# Nanobody substitutions against an ArsR family regulator

The starting design was a nanobody (VHH) set against an ArsR family transcriptional regulator from Haloferacales. All structures were computed, and calculation rather than measurement also decided whether a substitution strengthened binding, weakened it or left it alone.

Target: MRLRRPTDFLILDVLSDGERNTGANIADLIERDRGYVNTQLPTIEDQGFVKKIGPHQNSGLYQITPLGIAAVQKQSLYSESEDEFETAIRELADQIEITRPSVTIHK

Starting design: QVQLVESGGGMVQPGGSLRLSCAASGFTFSKFGMSWVRRAPGKGPEWVSSINGKGAVKLYADSVKGRFTISRDNAKNTLYLQMNSLKPEDTALYYCAKGEGTELMYYTDWGQGTQVTVSS

The two are predicted to dock like this:
Amino acid sequence: MRLRRPTDFLILDVLSDGERNTGANIADLIERDRGYVNTQLPTIEDQGFVKKIGPHQNSGLYQITPLGIAAVQKQSLYSESEDEFETAIRELADQIEITRPSVTIHK
Amino acid sequence: QVQLVESGGGMVQPGGSLRLSCAASGFTFSKFGMSWVRRAPGKGPEWVSSINGKGAVKLYADSVKGRFTISRDNAKNTLYLQMNSLKPEDTALYYCAKGEGTELMYYTDWGQGTQVTVSS
Repeated sequence: MRLRRPTDFLILDVLSDGERNTGANIADLIERDRGYVNTQLPTIEDQGFVKKIGPHQNSGLYQITPLGIAAVQKQSLYSESEDEFETAIRELADQIEITRPSVTIHK
Repeated sequence: QVQLVESGGGMVQPGGSLRLSCAASGFTFSKFGMSWVRRAPGKGPEWVSSINGKGAVKLYADSVKGRFTISRDNAKNTLYLQMNSLKPEDTALYYCAKGEGTELMYYTDWGQGTQVTVSS
């Protein structure tokens, strides 16, 4: 796993309420450069911590996954042992339920 | 001053249901994650379930997953635990606990608890 501290965890923390958001809004909320956040979001998605919402192009919306929530909850372990971190977050993710509805796509 | 008051406990037969409530005051309820923790006779505290401030993210211990449902009503400052398919092993004093920050299994304040007894 490759998560940049603190910024990738700040991105996940903003999304940890289960609400969808855009890279631009996330960058403003964590007071970081929009270009940087937009570069990190695809790498965070590739690792399974967030997902891009909807089939239509240019939605720009991301939602946290159960694995992403687990990563926020266990972030102190990341600096101690990446192997223990990965095991812990996969186990915790099985206990997490996110109940917010998915994005409805309109033309 | 934080106050947490649990209610809704009682005696029920195996397979029965109960709904616990926790009335919260003294803090901005919607800003904090909340948890249910239980203490069985002769045992230490056991985490049961947690919910984030907005109610979208819920966590369950494996022993209650599929049987218990945590929820909250932020307009009424009330936390709930719906308990279905109750087992004798669920017999415990159930506490409502207030979280801190974004940590869903860290508690700063506790209520006095409500007793749940599951027996034939």

Residues were numbered sequentially along each chain, not by an antibody scheme.

The binder's CDR2 and adjoining framework lay alongside a target strand, with backbone hydrogen bonds pairing binder A56, K58 and Y60 with target T99, E97 and Q95, respectively. Binder V57 rested against target I69, L59 against I96, and Y60 against E97. Binder N52 and K65 hydrogen-bonded to the target backbone at D17 and D94, and binder K54 formed a salt bridge with D17. From CDR3, the backbones of T102 and L104 both bonded to target Q73, on a helix.

## 1. A56I

The substitution A56I, in CDR2, gave a predicted gain over the starting design. Isoleucine kept alanine's backbone pairing with target T99, lacked its additional bond to that residue, and reached the target loop at G18 and E19. The larger side chain probably covered surface that a methyl group had left open. This became the best design so far.

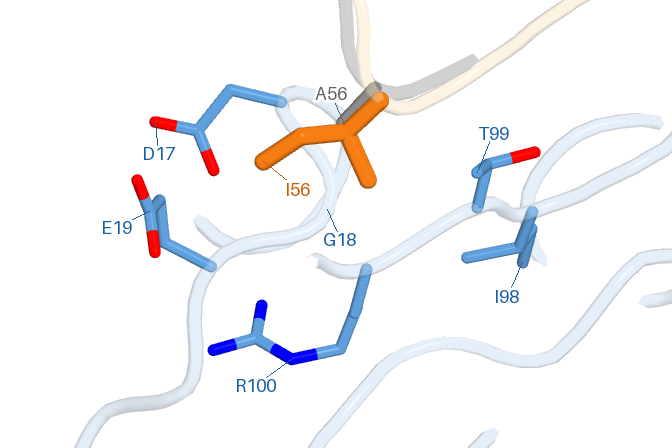
A56I, with the old side chain in gray, the new one in orange and target residues, including G18, E19 and T99, in blue. The close-ups each come from a single predicted structure, whose polar contacts are dashed; the discussion ignores those that don't recur across predictions.

## 2. V57I

Next door in CDR2, V57I came out level with the best design so far and was not kept. Valine had touched target I69, and isoleucine added target G18 and I98. The extra carbon seemed to be tolerated, but its wider contact brought no predicted benefit.

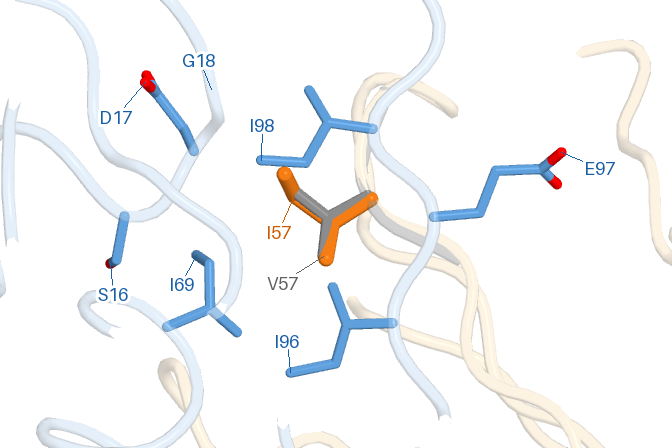
V57I among target G18, I69 and I98.

## 3. L104D

In CDR3, L104D was expected to hurt, and leucine stayed. Leucine had lain against target Q73 and bonded to it through the backbone, whereas aspartate held no lasting contact. Binder T102 also lost its bond to Q73, although binder K58 gained contact with target T99. Leucine's nonpolar bulk may have helped seat the loop on the helix, a job poorly suited to a short, charged side chain.

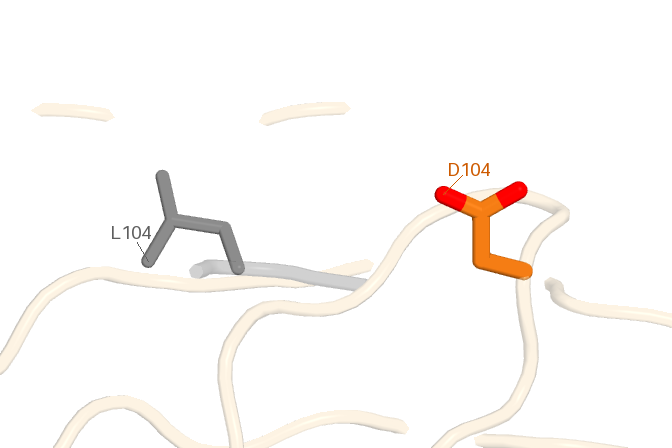
L104D, with the old binder laid onto the new pose and no target residue near enough to draw.

## 4. G99Y

The design carrying G99Y in CDR3 was inferior by the score and was dropped. Neither residue had a steady hold on the target, so the contacts did not explain the loss. One possibility was that the loop needed glycine's small size or flexibility.

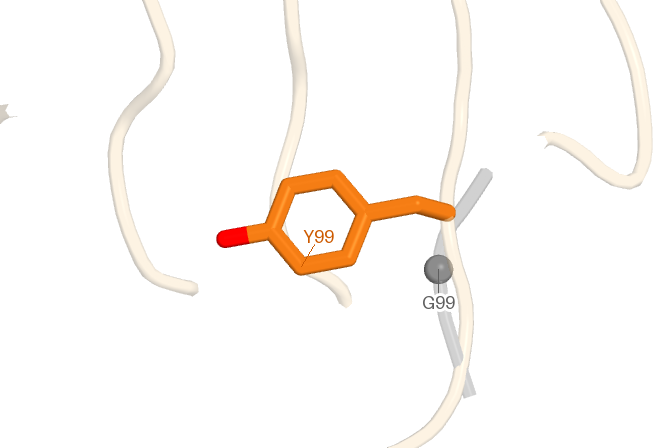
G99Y, with no target residue close enough to show.

## 5. T102S

T102S left the prediction essentially unchanged and was not adopted. In the best design so far, this CDR3 threonine touched and hydrogen-bonded to target D13, besides making its backbone bond to target Q73. Serine kept only the Q73 bond, suggesting that threonine's contact with D13 had been worth little.

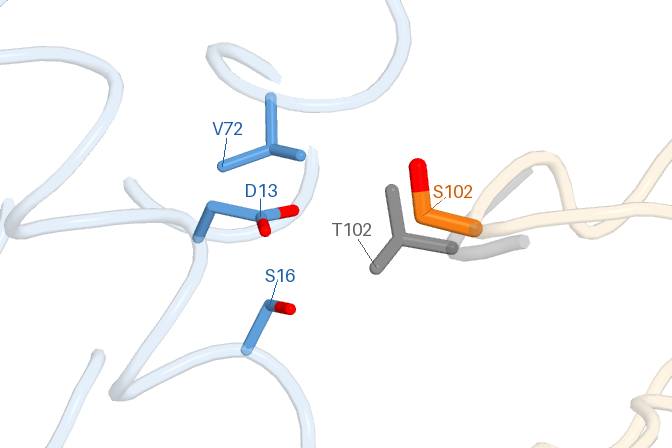
T102S beside target D13, S16 and V72.

## 6. V57R

With V57R, the design came out far behind in the prediction and was discarded. It could not be placed reliably on the target, so arginine's contacts were unknown. Valine had sat against nonpolar target I69, a setting likely to be unfavorable for a long, charged side chain.

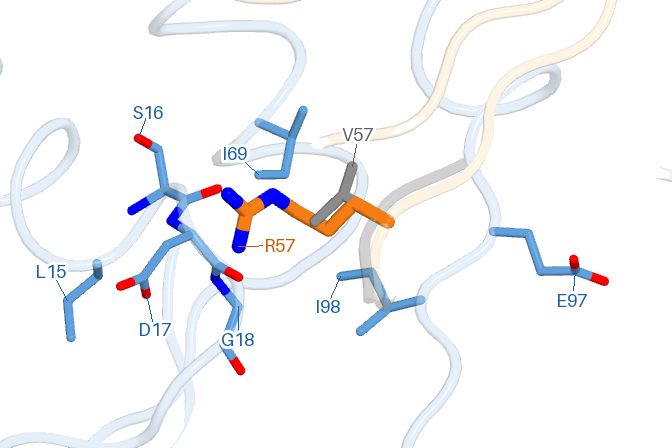
V57R laid onto the earlier design's pose, near target D17, I69 and I98.

## 7. T102K

T102K was expected to help. Like threonine, lysine touched target D13 and kept the backbone bond to target Q73, but it also formed a salt bridge with D13 and hydrogen-bonded to that residue's backbone. Since the neutral threonine and serine had performed alike, a positive charge reaching the aspartate was the likely benefit. T102K joined A56I in the best design so far.

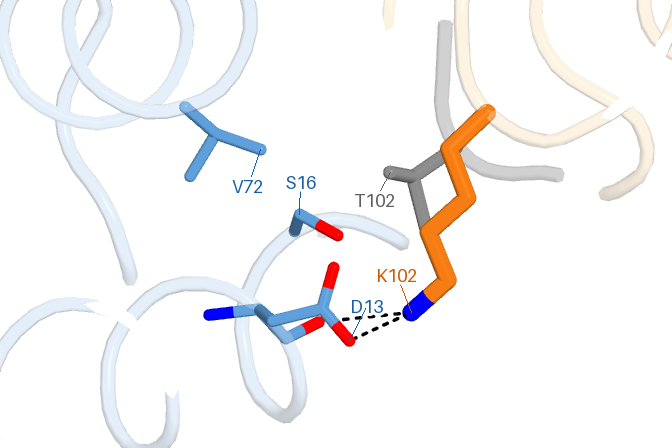
T102K with target D13, S16 and V72.

## 8. I56V

Shortening the CDR2 side chain through I56V produced a predicted loss, so isoleucine remained. Valine preserved the backbone pairing with target T99 and the contact with target G18, but no longer reached E19. Alanine had also missed E19, which supported the idea that reach mattered here.

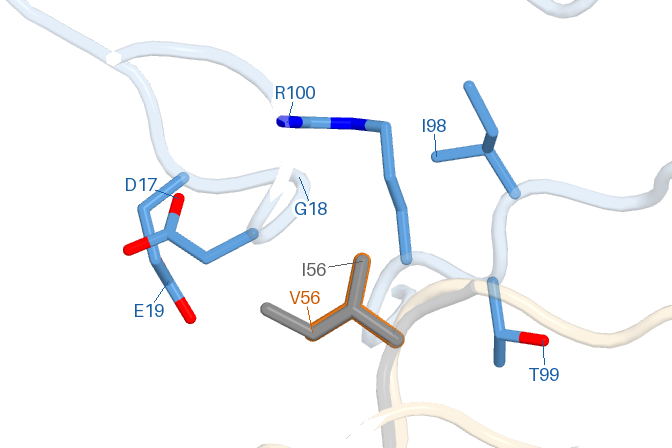
I56V near target G18, E19 and T99.

## 9. E103A

E103A made no appreciable difference to the prediction and was set aside. Glutamate and alanine each only grazed target Q73. Although it lay between two CDR3 residues that engaged the target, this side chain appeared to contribute little.

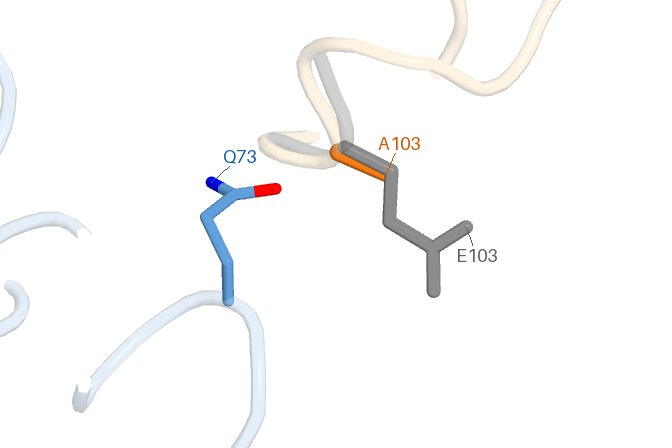
E103A next to target Q73.

## 10. V57L

The substitution V57L brought a large predicted loss, and valine was retained. Leucine kept the contact with target I69 and added target D17 and I98, while binder G55 and I56 gained backbone bonds to target T99. These gains did not account for the result. Valine and isoleucine both branch at the beta carbon, which favors an extended backbone, whereas leucine and arginine do not. That shape may have been what this position required.

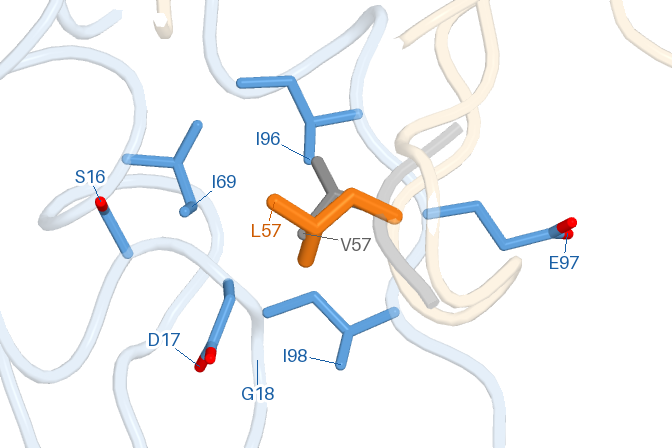
V57L among target D17, I69 and I98.

## 11. M105L

M105L, in CDR3, came out ahead in the prediction. Methionine had only brushed target L92, but leucine settled against it, and binder I56 gained another backbone bond to target T99. A closer nonpolar fit from a less flexible side chain was a plausible cause. The best design so far now carried A56I, T102K and M105L.

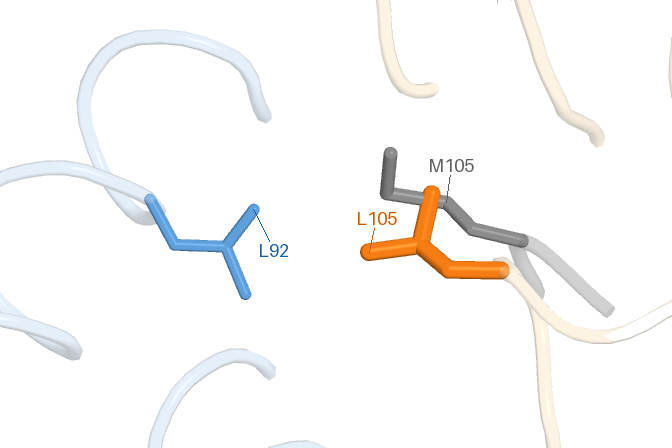
M105L beside target L92.

## 12. K58D

The K58D design was far inferior by the score and went no further. Lysine's backbone had paired with target E97, in the middle of the CDR2 strand contact, but no dependable placement emerged for the variant. Repulsion between aspartate and E97, or aspartate's poor fit to strand geometry, might have upset the pairing.

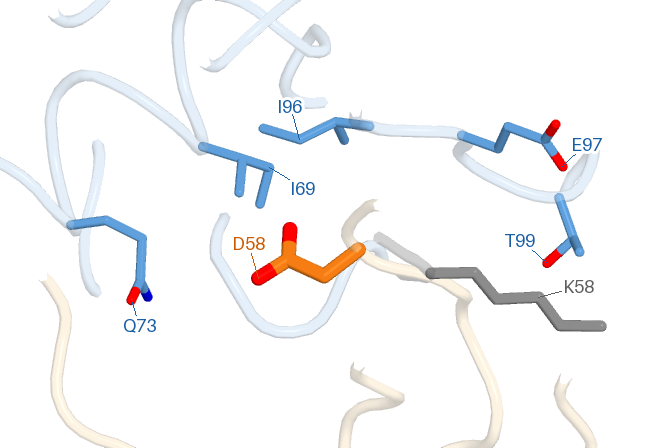
K58D laid onto the earlier design's pose, near target I96, E97 and T99.

## 13. G33S

In CDR1, G33S was neutral in the prediction, and glycine stayed. Neither residue made persistent contact with the target, so the added hydroxyl group apparently found no partner there.

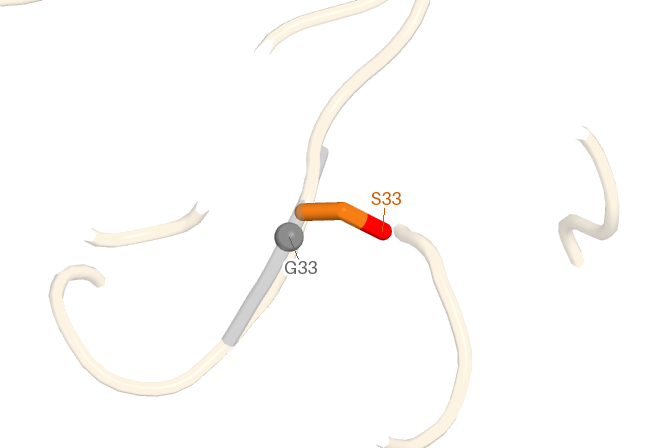
G33S, with no target residue within drawing distance.

## 14. I56L

I56L roughly tied with the best design so far and was not carried forward. Leucine kept the contacts with target G18 and E19 and the backbone pairing with target T99. It added target P101 but lost the extra bond to T99. Unlike position 57, this site seemed indifferent to branching, provided the side chain reached E19.

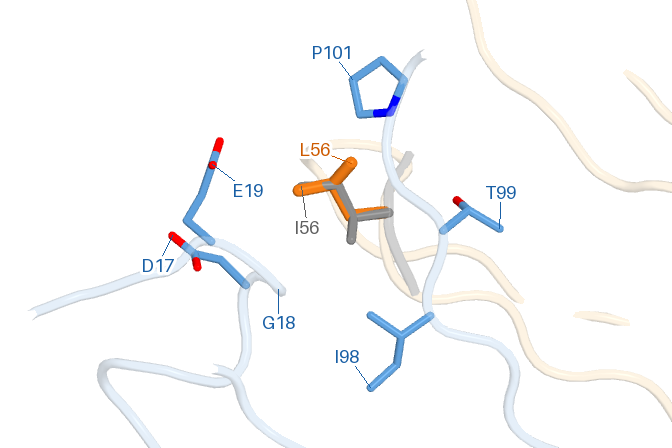
I56L with target G18, E19, T99 and P101.

## 15. K31D

Reversing a CDR1 charge with K31D was expected neither to help nor to hurt, and lysine was kept. Neither residue engaged the target steadily, which probably explained the tolerance. Binder I56 lost its extra backbone bond to target T99 without evident cost, again suggesting that this bond was minor.

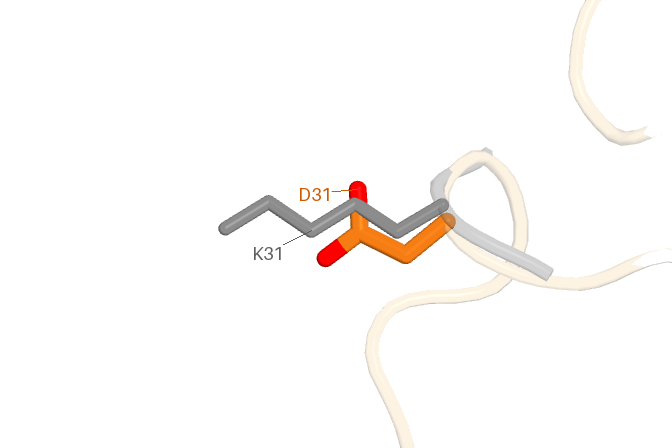
K31D, with no target residue near enough to appear.

## 16. Y107A

Y107A, in CDR3, was about equal by the score and was not taken up. Neither tyrosine nor alanine maintained a target contact, and the aromatic ring appeared dispensable for the modelled interface.

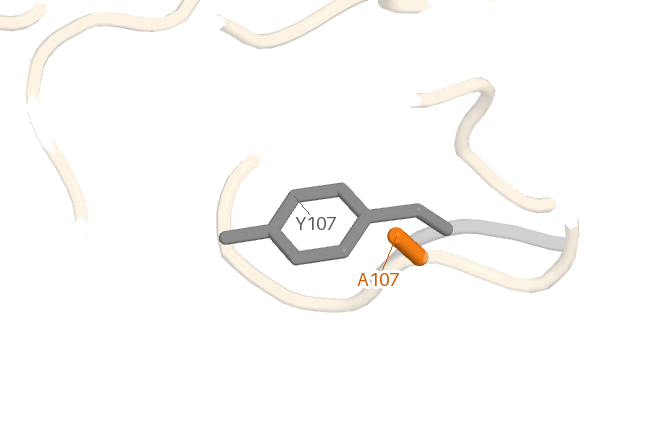
Y107A, with no target residue close enough to draw.

## The final design

The best design overall combined A56I, T102K and M105L. It came out far ahead of the start in the prediction, and its interface was modelled with moderate confidence.

Final design: QVQLVESGGGMVQPGGSLRLSCAASGFTFSKFGMSWVRRAPGKGPEWVSSINGKGIVKLYADSVKGRFTISRDNAKNTLYLQMNSLKPEDTALYYCAKGEGKELLYYTDWGQGTQVTVSS

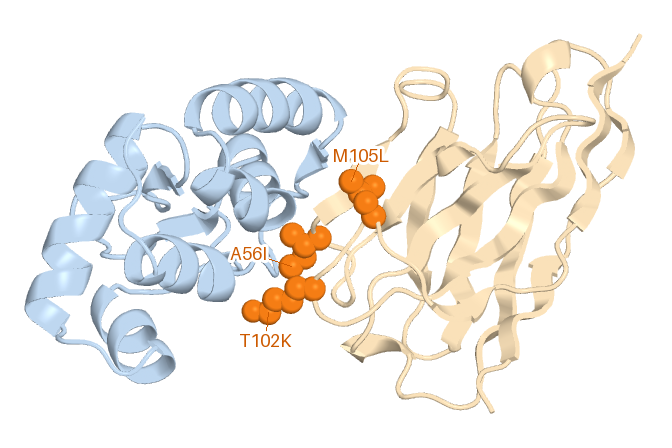
The final complex, with the target in pale blue, the binder in pale orange and the side chains from A56I, T102K and M105L as orange spheres.

The predictions favored a binder that paired its backbone with target T99, E97 and Q95 through positions 56, 58 and 60. Along that stretch, they preferred a nonpolar side chain at 56 long enough to reach target E19, either isoleucine or leucine, and a beta-branched valine or isoleucine at 57 against target I69. Binder N52, K54, L59, Y60 and K65 also supported the final interface, with K54 bridging to both target D17 and E19, but alternatives at those positions went untested.

In CDR3, the predictions favored lysine at 102 opposite target D13, leucine at 104 against target Q73, and leucine at 105 against target L92. The substitutions tried at binder positions 31, 33, 103 and 107 mattered little. The choices to avoid were leucine or arginine at 57 and aspartate at 58, followed by aspartate at 104 and tyrosine at 99. Matching shape and charge to each site appeared to count for more than simply adding contacts.